The target is acylphosphatase from Synergistales.

Target sequence: MMPLKEAYVRVSGIVQGVGYRWQAIQKAESLGLKGWIRNRPDGDVDAILQGEETAVMDMIDWMRKGPPHAVVRNVSVQWSFPVNLFEDFRIRGY

Starting antibody Fv, numbered sequentially along each chain: VH: QVQLQESGPGLVKPSETLSVTCTVSGGSISSISNYWGWIRQPPGKGLEWIGSIYSFEITRYNPSLKSRVTISVDTSKNQFSLKLSSVTAADTAVYYCARGYFEVVGGFVNINNDPLDHWGQGTLVTVSS VL: DIQMTQSPSTLSASVGDSVTITCRASQSIKDDLAWYQQKPGKAPKLLIYKASDLQSGVPSRFSGSGSGTEFTLTISSLQPDDFATYYCQQLFGYPYTFGQGTKLEIK

The two are predicted to dock like this:
Amino acid sequence: MMPLKEAYVRVSGIVQGVGYRWQAIQKAESLGLKGWIRNRPDGDVDAILQGEETAVMDMIDWMRKGPPHAVVRNVSVQWSFPVNLFEDFRIRGY
Amino acid sequence: QVQLQESGPGLVKPSETLSVTCTVSGGSISSISNYWGWIRQPPGKGLEWIGSIYSFEITRYNPSLKSRVTISVDTSKNQFSLKLSSVTAADTAVYYCARGYFEVVGGFVNINNDPLDHWGQGTLVTVSS
Amino acid sequence: DIQMTQSPSTLSASVGDSVTITCRASQSIKDDLAWYQQKPGKAPKLLIYKASDLQSGVPSRFSGSGSGTEFTLTISSLQPDDFATYYCQQLFGYPYTFGQGTKLEIK
């Protein structure tokens, strides 16, 4: 069993109002990931991704692309040890 | 300046495990601003990405090889290694190790631009009975 | 997988010529493309990243352009040292694939 990984991810660009979070939920669920995704007041999207290392990396790769109408300019990642385990992946408020 | 050097056995028998080690000098293998990759080139043919290892011991492997490949790091020796199991003649190639980099801002890694900017000289591994 | 197709496979040219090598992606990769030069018996060397950004220490006669699915590497005023095989690599989507290579032969 691969160890559980956790990443905080921040995405900048034209990433709000383009279906980003909705498609992100579908992708994260297909990868078995837990955590959350949210819109930030500054126009960015951020997320916590918790799961198997390959799944987390696949999700980050998807986040670099986004849905068809998104324009992703930057993806920044900070890895951490998972302290609080999530039970699902959901949209969160700021 | 960072330098990379591959070392390995040169000859491996079919069905056995191919093992190549990359020794890094002039930089730390533990840097969060870098990732470390393996690429191979069959004689007279093109380049194939095998896999990479990132900080926090995260790996990605080419799906075509994923069931047979392992990349690992030995920080005490400043080395990373490739193991490829169950080899056949199709695995005969020059094996290169390489360094990629990430921009780091405030402890965050930007993953938007990760070209392989330093390469080892390569080592030929032949799979033959 | 994103396929990267280079053309031509082999190119012959004289010193002083300007040559162009093309790389085509099977789907849009935005500008996430690198170019490498490989001389016989040597490791590849990074020339261009982000489709058009020149790596430090690379002569300015090398230039890259393109975005989406079509990319070019141009070498102006070809020098004898430019005899090599050139590879593109997409860095947009896993797995990060290379083109099959273009061999530049100097007449």

Every structure and effect described here comes from a model's assessment of a predicted interface, not from measurement.

## Design 1

Heavy-chain G106→L / light-chain D32→E / light-chain Y96→W was strongly disfavored by the calculation. Light-chain D32, in CDR-L1, had formed a salt bridge with target R64, whereas the other two residues only grazed the target. The model could not place the variant reliably. Glutamate keeps the charge but reaches farther, so it may have misaligned the salt bridge, although either of the other enlarged side chains could also have been responsible.

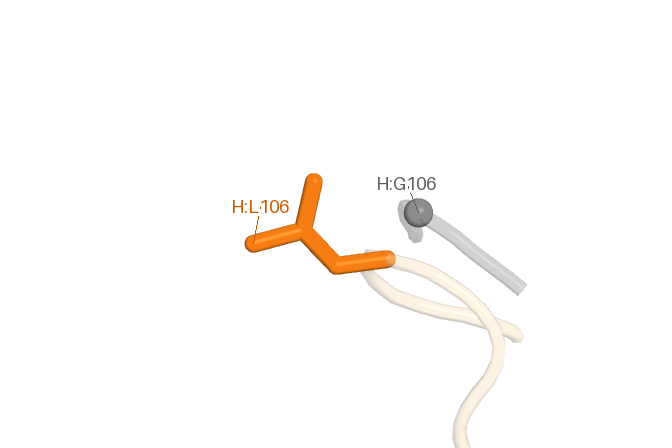
Heavy-chain G106→L is overlaid on the earlier pose, with the old side chain gray and the new one orange; target residues, blue in these views, are too distant to appear. In every panel, a dashed line is a polar contact in that particular model; the text counts only contacts that most of the models share.

## Design 2

With heavy-chain F56→G / heavy-chain I111→L / light-chain F92→W, the modelled interface deteriorated sharply. Heavy-chain F56 had rested against target W79, S80 and F81. Heavy-chain I111 and light-chain F92 had both hydrogen-bonded to target R64 through their backbones, while packing against target V77 and K65, respectively. No dependable pose emerged, and with three contact sites altered together, the loss could not be assigned to one.

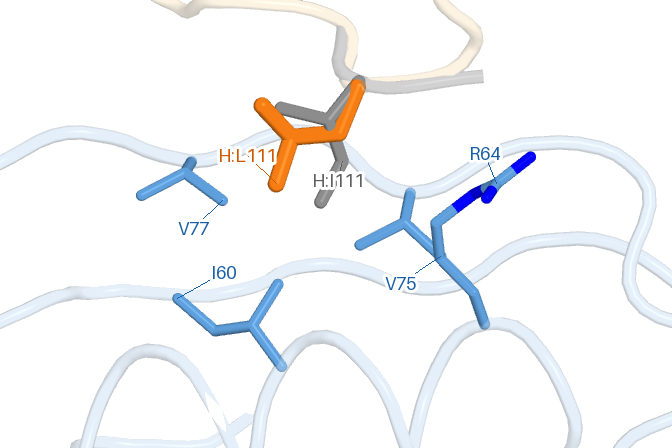
Heavy-chain I111→L is shown with target I60, R64, V75 and V77.

## Design 3

Heavy-chain N110→S / light-chain G93→Y gave a much poorer predicted binder. Heavy-chain N110, in CDR-H3, had lain lightly against target residues 74 to 76, and light-chain G93 had just reached target K65. Such slight contacts did not explain why the pose became uncertain, though a tyrosine ring may have been hard to fit where glycine had been.

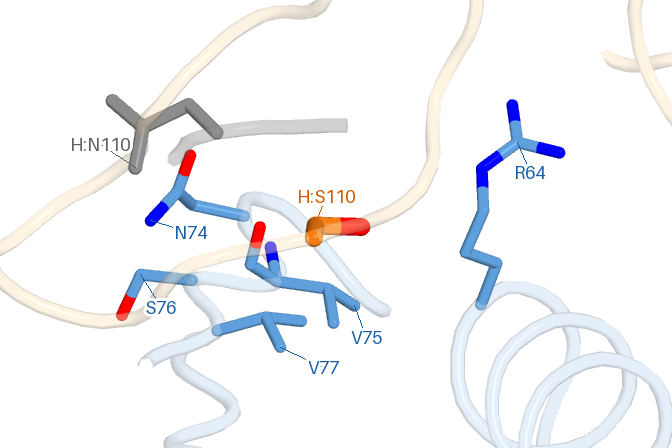
Heavy-chain N110→S is overlaid on the earlier pose near target N74, V75 and S76.

## Design 4

Heavy-chain Y101→R / light-chain K30→R outperformed the starting design in silico and became the best design so far. Light-chain K30 had only brushed the target, but arginine hydrogen-bonded to the backbone of target R64 and V72. Its guanidinium group offers more hydrogen-bond donors than lysine's amine, which plausibly outweighed the nearby positive charge of target R64. Heavy-chain T59 also gained a backbone hydrogen bond to target E53. Heavy-chain position 101 made no lasting contact before or after, but an indirect contribution remained possible.

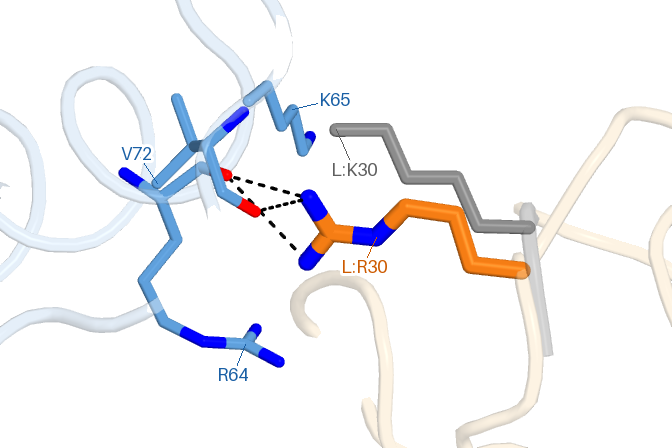
Light-chain K30→R is shown with target R64, K65 and V72.

## Design 5

The calculation strongly disfavored heavy-chain R101→E / F102→G / N113→G, and the preceding design was kept. Of these CDR-H3 residues, only N113 had touched the target, at R64, and only faintly. Direct contacts therefore did not account for the loss of a reliable pose. A charge reversal and two new glycines may have unsettled the loop.

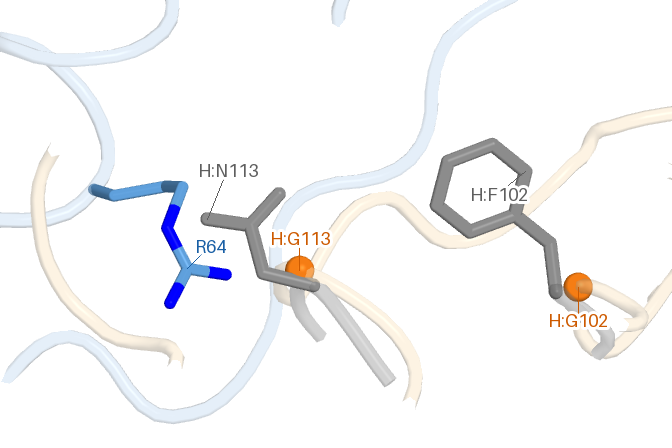
Heavy-chain N113→G and F102→G are shown with target R64.

## Design 6

The modelled interface improved with heavy-chain F108→L / I111→L, and both edits were carried forward. Heavy-chain L108 preserved the packing against target Y8, S76 and Q78 and added R10, suggesting that this strand surface did not require an aromatic ring. Heavy-chain L111 no longer packed against target R64, but kept its backbone hydrogen bonds to R64 and V75 and its contact with V77. Heavy-chain N112 gained a hydrogen bond to the backbone of target R73. Neither leucine could be credited alone.

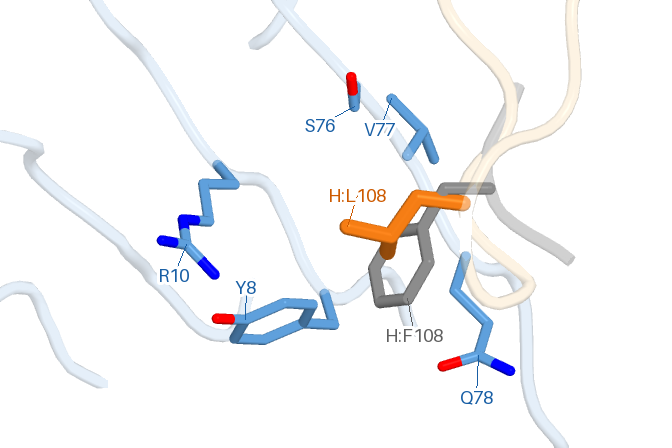
Heavy-chain F108→L is shown with target Y8, R10, S76 and Q78.

## Design 7

Light-chain D32→E / Y94→E underperformed the best design so far by a wide margin in silico, yielding no trustworthy pose. The first edit again lengthened the salt-bridge partner of target R64. The second put a negative charge in CDR-L3 where tyrosine had skimmed target D61, inviting repulsion. Both designs containing light-chain D32→E had now fared badly, but neither tested it alone.

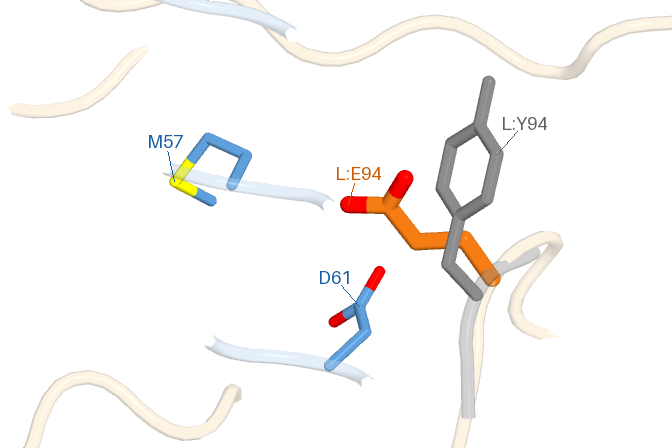
Light-chain Y94→E is overlaid on the earlier pose near target M57 and D61.

## Design 8

Heavy-chain R60→G / V109→L made a far poorer predicted binder, whose placement was unresolved. Heavy-chain R60, in CDR-H2, had formed salt bridges with D58 and D61 on the target helix, and had both packed against target M57 and hydrogen-bonded to its backbone. Glycine could supply none of this. Heavy-chain V109 had paired backbone to backbone with target V77, which leucine could in principle also do, so losing the arginine seemed the likelier cause.

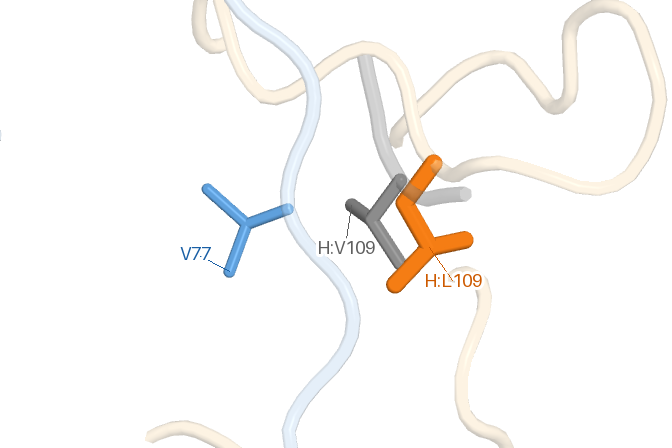
Heavy-chain V109→L is overlaid on the earlier pose beside target V77.

## Design 9

Heavy-chain L111→I / heavy-chain N113→G / light-chain Y94→S was heavily disfavored by the calculation. Heavy-chain L111 had contacted target R64, V75 and V77, but isoleucine had served there in earlier designs. Heavy-chain N113 had no persistent contact, and light-chain Y94 only a marginal one with target D61. The contacts offered no clear reason why the model failed to settle on a pose.

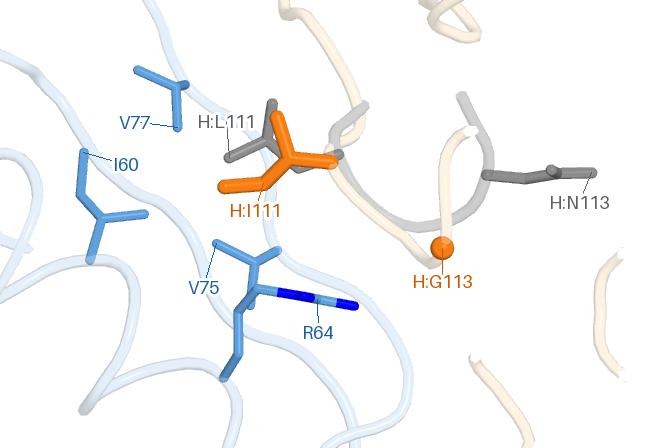
Heavy-chain L111→I and N113→G are shown with target I60, R64, V75 and V77.

## Design 10

Heavy-chain I58→V / L111→Y underperformed in silico, leaving design 6 as the best design so far. Heavy-chain V58 still packed against target K5, E53, M57 and W79. Heavy-chain Y111 retained the backbone hydrogen bonds and the contact with target V77, while extending to target M57 and I60. Heavy-chain N110 gained a hydrogen bond to target S76, but heavy-chain N112 lost its bond to target R73. The larger ring may have shifted the loop, or the smaller valine may have packed less snugly; a wider reach did not ensure a better result.

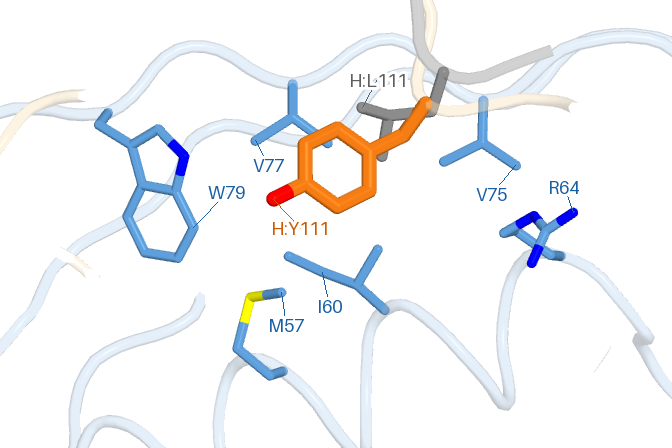
Heavy-chain L111→Y is shown with target M57, I60, R64, V75 and V77.

## Design 11

Heavy-chain F56→S / L111→I / N113→G was favored by the calculation and became the best design so far. Heavy-chain S56 gave up the packing against target residues 79 to 81 and the backbone hydrogen bond to target K5, while neighboring heavy-chain E57 gained a salt bridge to that lysine. Heavy-chain I111 packed against target R64 in place of hydrogen-bonding to it and remained paired with target V75; heavy-chain G113 just reached R64. Heavy-chain N110 gained a hydrogen bond to target S76 as heavy-chain N112 lost its bond to target R73.

The same two CDR-H3 edits had appeared in design 9, so their effect apparently depended on the accompanying edit.

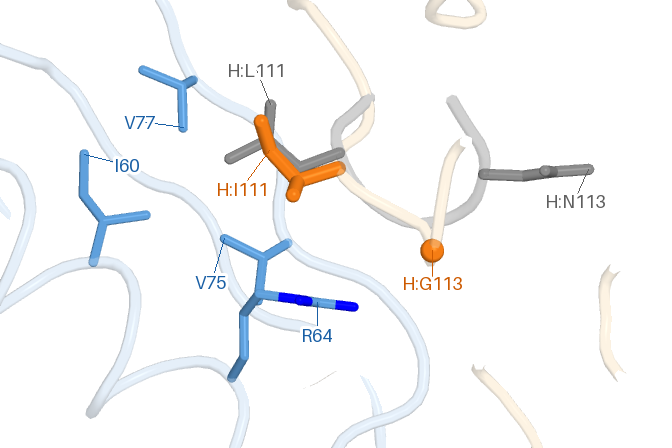
Heavy-chain L111→I and N113→G are shown beside target I60, R64, V75 and V77.

## Design 12

Under heavy-chain Y54→F / E57→D / R60→S, the modelled interface deteriorated severely, leaving no credible pose. In CDR-H2, these edits removed a hydroxyl from the ring lying against target M57, shortened the acid paired with target K5, and eliminated the arginine bridging target D58 and D61. As in design 8, the outcome was consistent with a need for that positive charge, without isolating it.

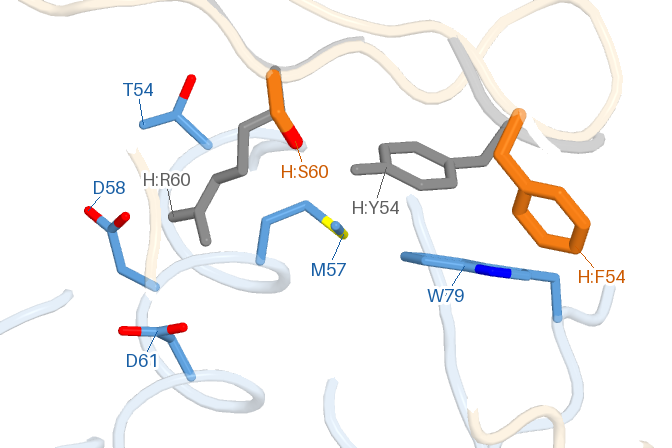
Heavy-chain R60→S and Y54→F are overlaid on the earlier pose near target M57, D58 and D61.

## Design 13

Heavy-chain S55→Y / heavy-chain N110→D / light-chain R30→Q fell far behind in silico and could not be placed with confidence. Heavy-chain S55 had only skirted target W79, but heavy-chain N110 had hydrogen-bonded to target N74 and S76, and light-chain R30 to the backbone of target R64 and V72. Aspartate lacks asparagine's donor group, and glutamine is shorter than arginine, so either network may have suffered.

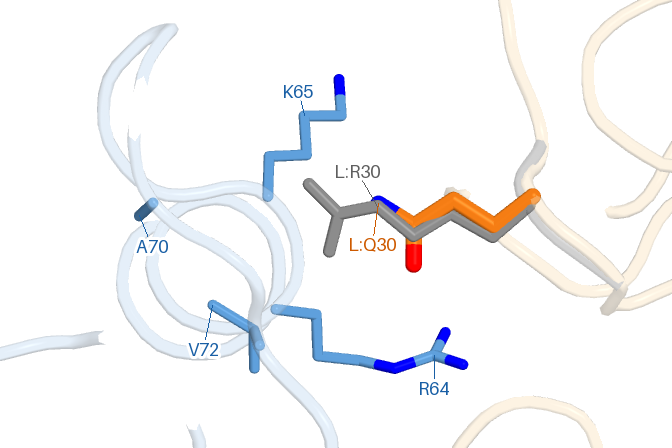
Light-chain R30→Q is overlaid on the earlier pose near target R64, K65 and V72.

## Design 14

A much poorer predicted binder resulted from heavy-chain S55→G / I58→D. Heavy-chain I58 had nestled among target K5, E53, M57 and W79, while heavy-chain S55 made little contact. Valine had maintained that packing in design 10, whereas this variant had no reliable pose. Placing a charge against nonpolar target M57 and W79, close to acidic E53, was probably costly, although the glycine may also have loosened the loop.

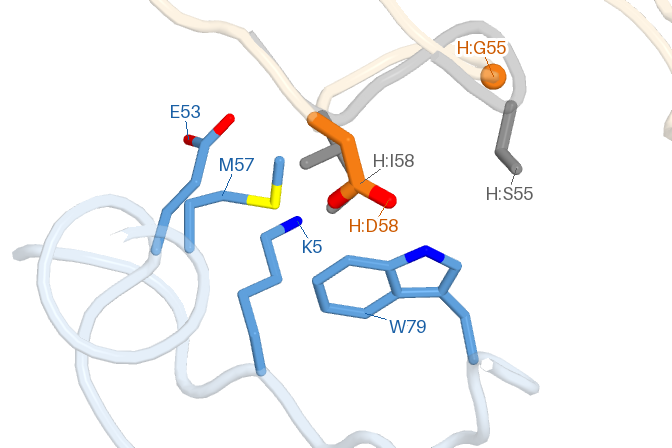
Heavy-chain I58→D and S55→G are overlaid on the earlier pose near target K5, E53, M57 and W79.

## Design 15

Light-chain G93→S / Y94→S improved the modelled interface, and both edits were retained. Light-chain Y94 had only glanced off target D58 and D61, whereas S94 hydrogen-bonded to D61 through its backbone. Light-chain S93 also came lightly against that aspartate, while heavy-chain E57 lost its salt bridge to target K5. The two serines may have let CDR-L3 sit better against the helix. Since light-chain Y94→S had also been part of design 9, its value seemed to depend on the surrounding sequence.

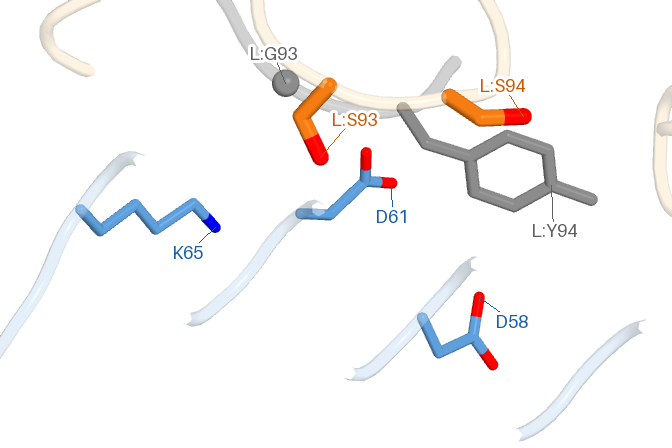
Light-chain Y94→S and G93→S are shown with target D58, D61 and K65.

## Design 16

The calculation strongly disfavored heavy-chain G107→D / N110→A and found no convincing pose. Alanine could not reproduce the side-chain hydrogen bonds from heavy-chain N110 to target N74 and S76. Heavy-chain G107 had scarcely met target Q78, but aspartate may have restricted the backbone there. All three replacements of heavy-chain N110 had fared badly, always alongside other edits.

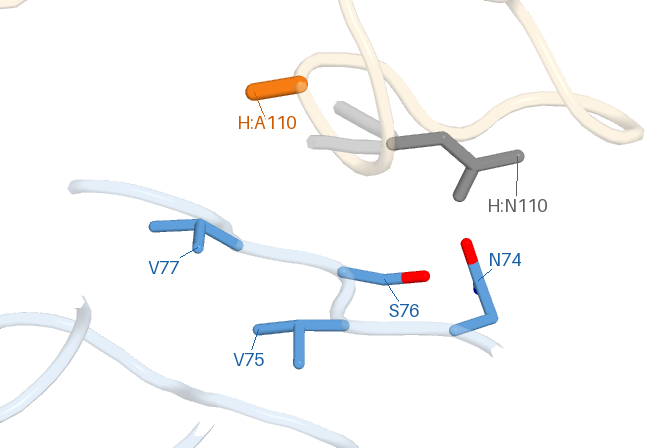
Heavy-chain N110→A is overlaid on the earlier pose near target N74 and S76.

## What the predictions favor

Design 15 was the best overall, with a confidently modelled interface, and was a far better predicted binder than the start. It carried heavy-chain F56→S / Y101→R / F108→L / N113→G and light-chain K30→R / G93→S / Y94→S.

Final sequence: VH: QVQLQESGPGLVKPSETLSVTCTVSGGSISSISNYWGWIRQPPGKGLEWIGSIYSSEITRYNPSLKSRVTISVDTSKNQFSLKLSSVTAADTAVYYCARGRFEVVGGLVNINGDPLDHWGQGTLVTVSS VL: DIQMTQSPSTLSASVGDSVTITCRASQSIRDDLAWYQQKPGKAPKLLIYKASDLQSGVPSRFSGSGSGTEFTLTISSLQPDDFATYYCQQLFSSPYTFGQGTKLEIK

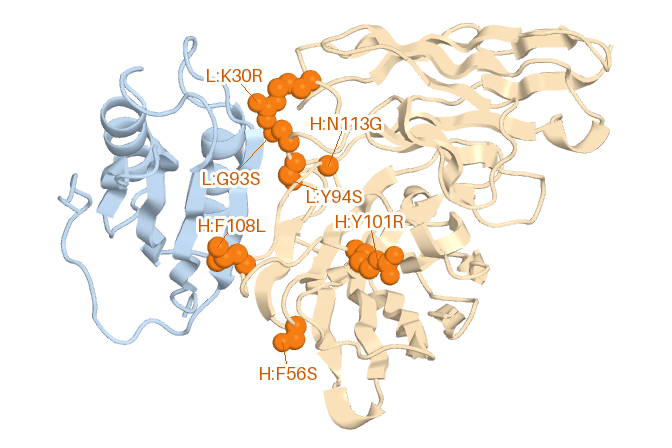
The final complex is shown with the target pale blue, the binder pale orange and the side chains that differ from the start as orange spheres.

Along the target strand, the predictions favored backbone pairing of heavy-chain V109 and I111 with target V77 and V75. They also favored a neutral amide at heavy-chain 110 for target N74 and S76, leucine at heavy-chain 108 against target Y8, S76 and Q78, and isoleucine or leucine at heavy-chain 111.

On the target helix, they favored complementary charges: heavy-chain R60 for target D58 and D61, and light-chain D32 for target R64. Light-chain R30 bonded to the backbone of target R64 and V72, while the backbones of light-chain L91 and F92 engaged R64 and that of light-chain S94 engaged D61. Heavy-chain Y54 and I58 supplied nonpolar cover for target M57, with I58 also reaching W79, and heavy-chain T59 and K66 hydrogen-bonded to target E53 and T54.

The changes to avoid, inferred from combined edits, were removing heavy-chain R60 or N110, shortening light-chain R30, lengthening light-chain D32, putting acids at heavy-chain 58 or light-chain 94, and adding bulky rings at heavy-chain 111 or light-chain 93.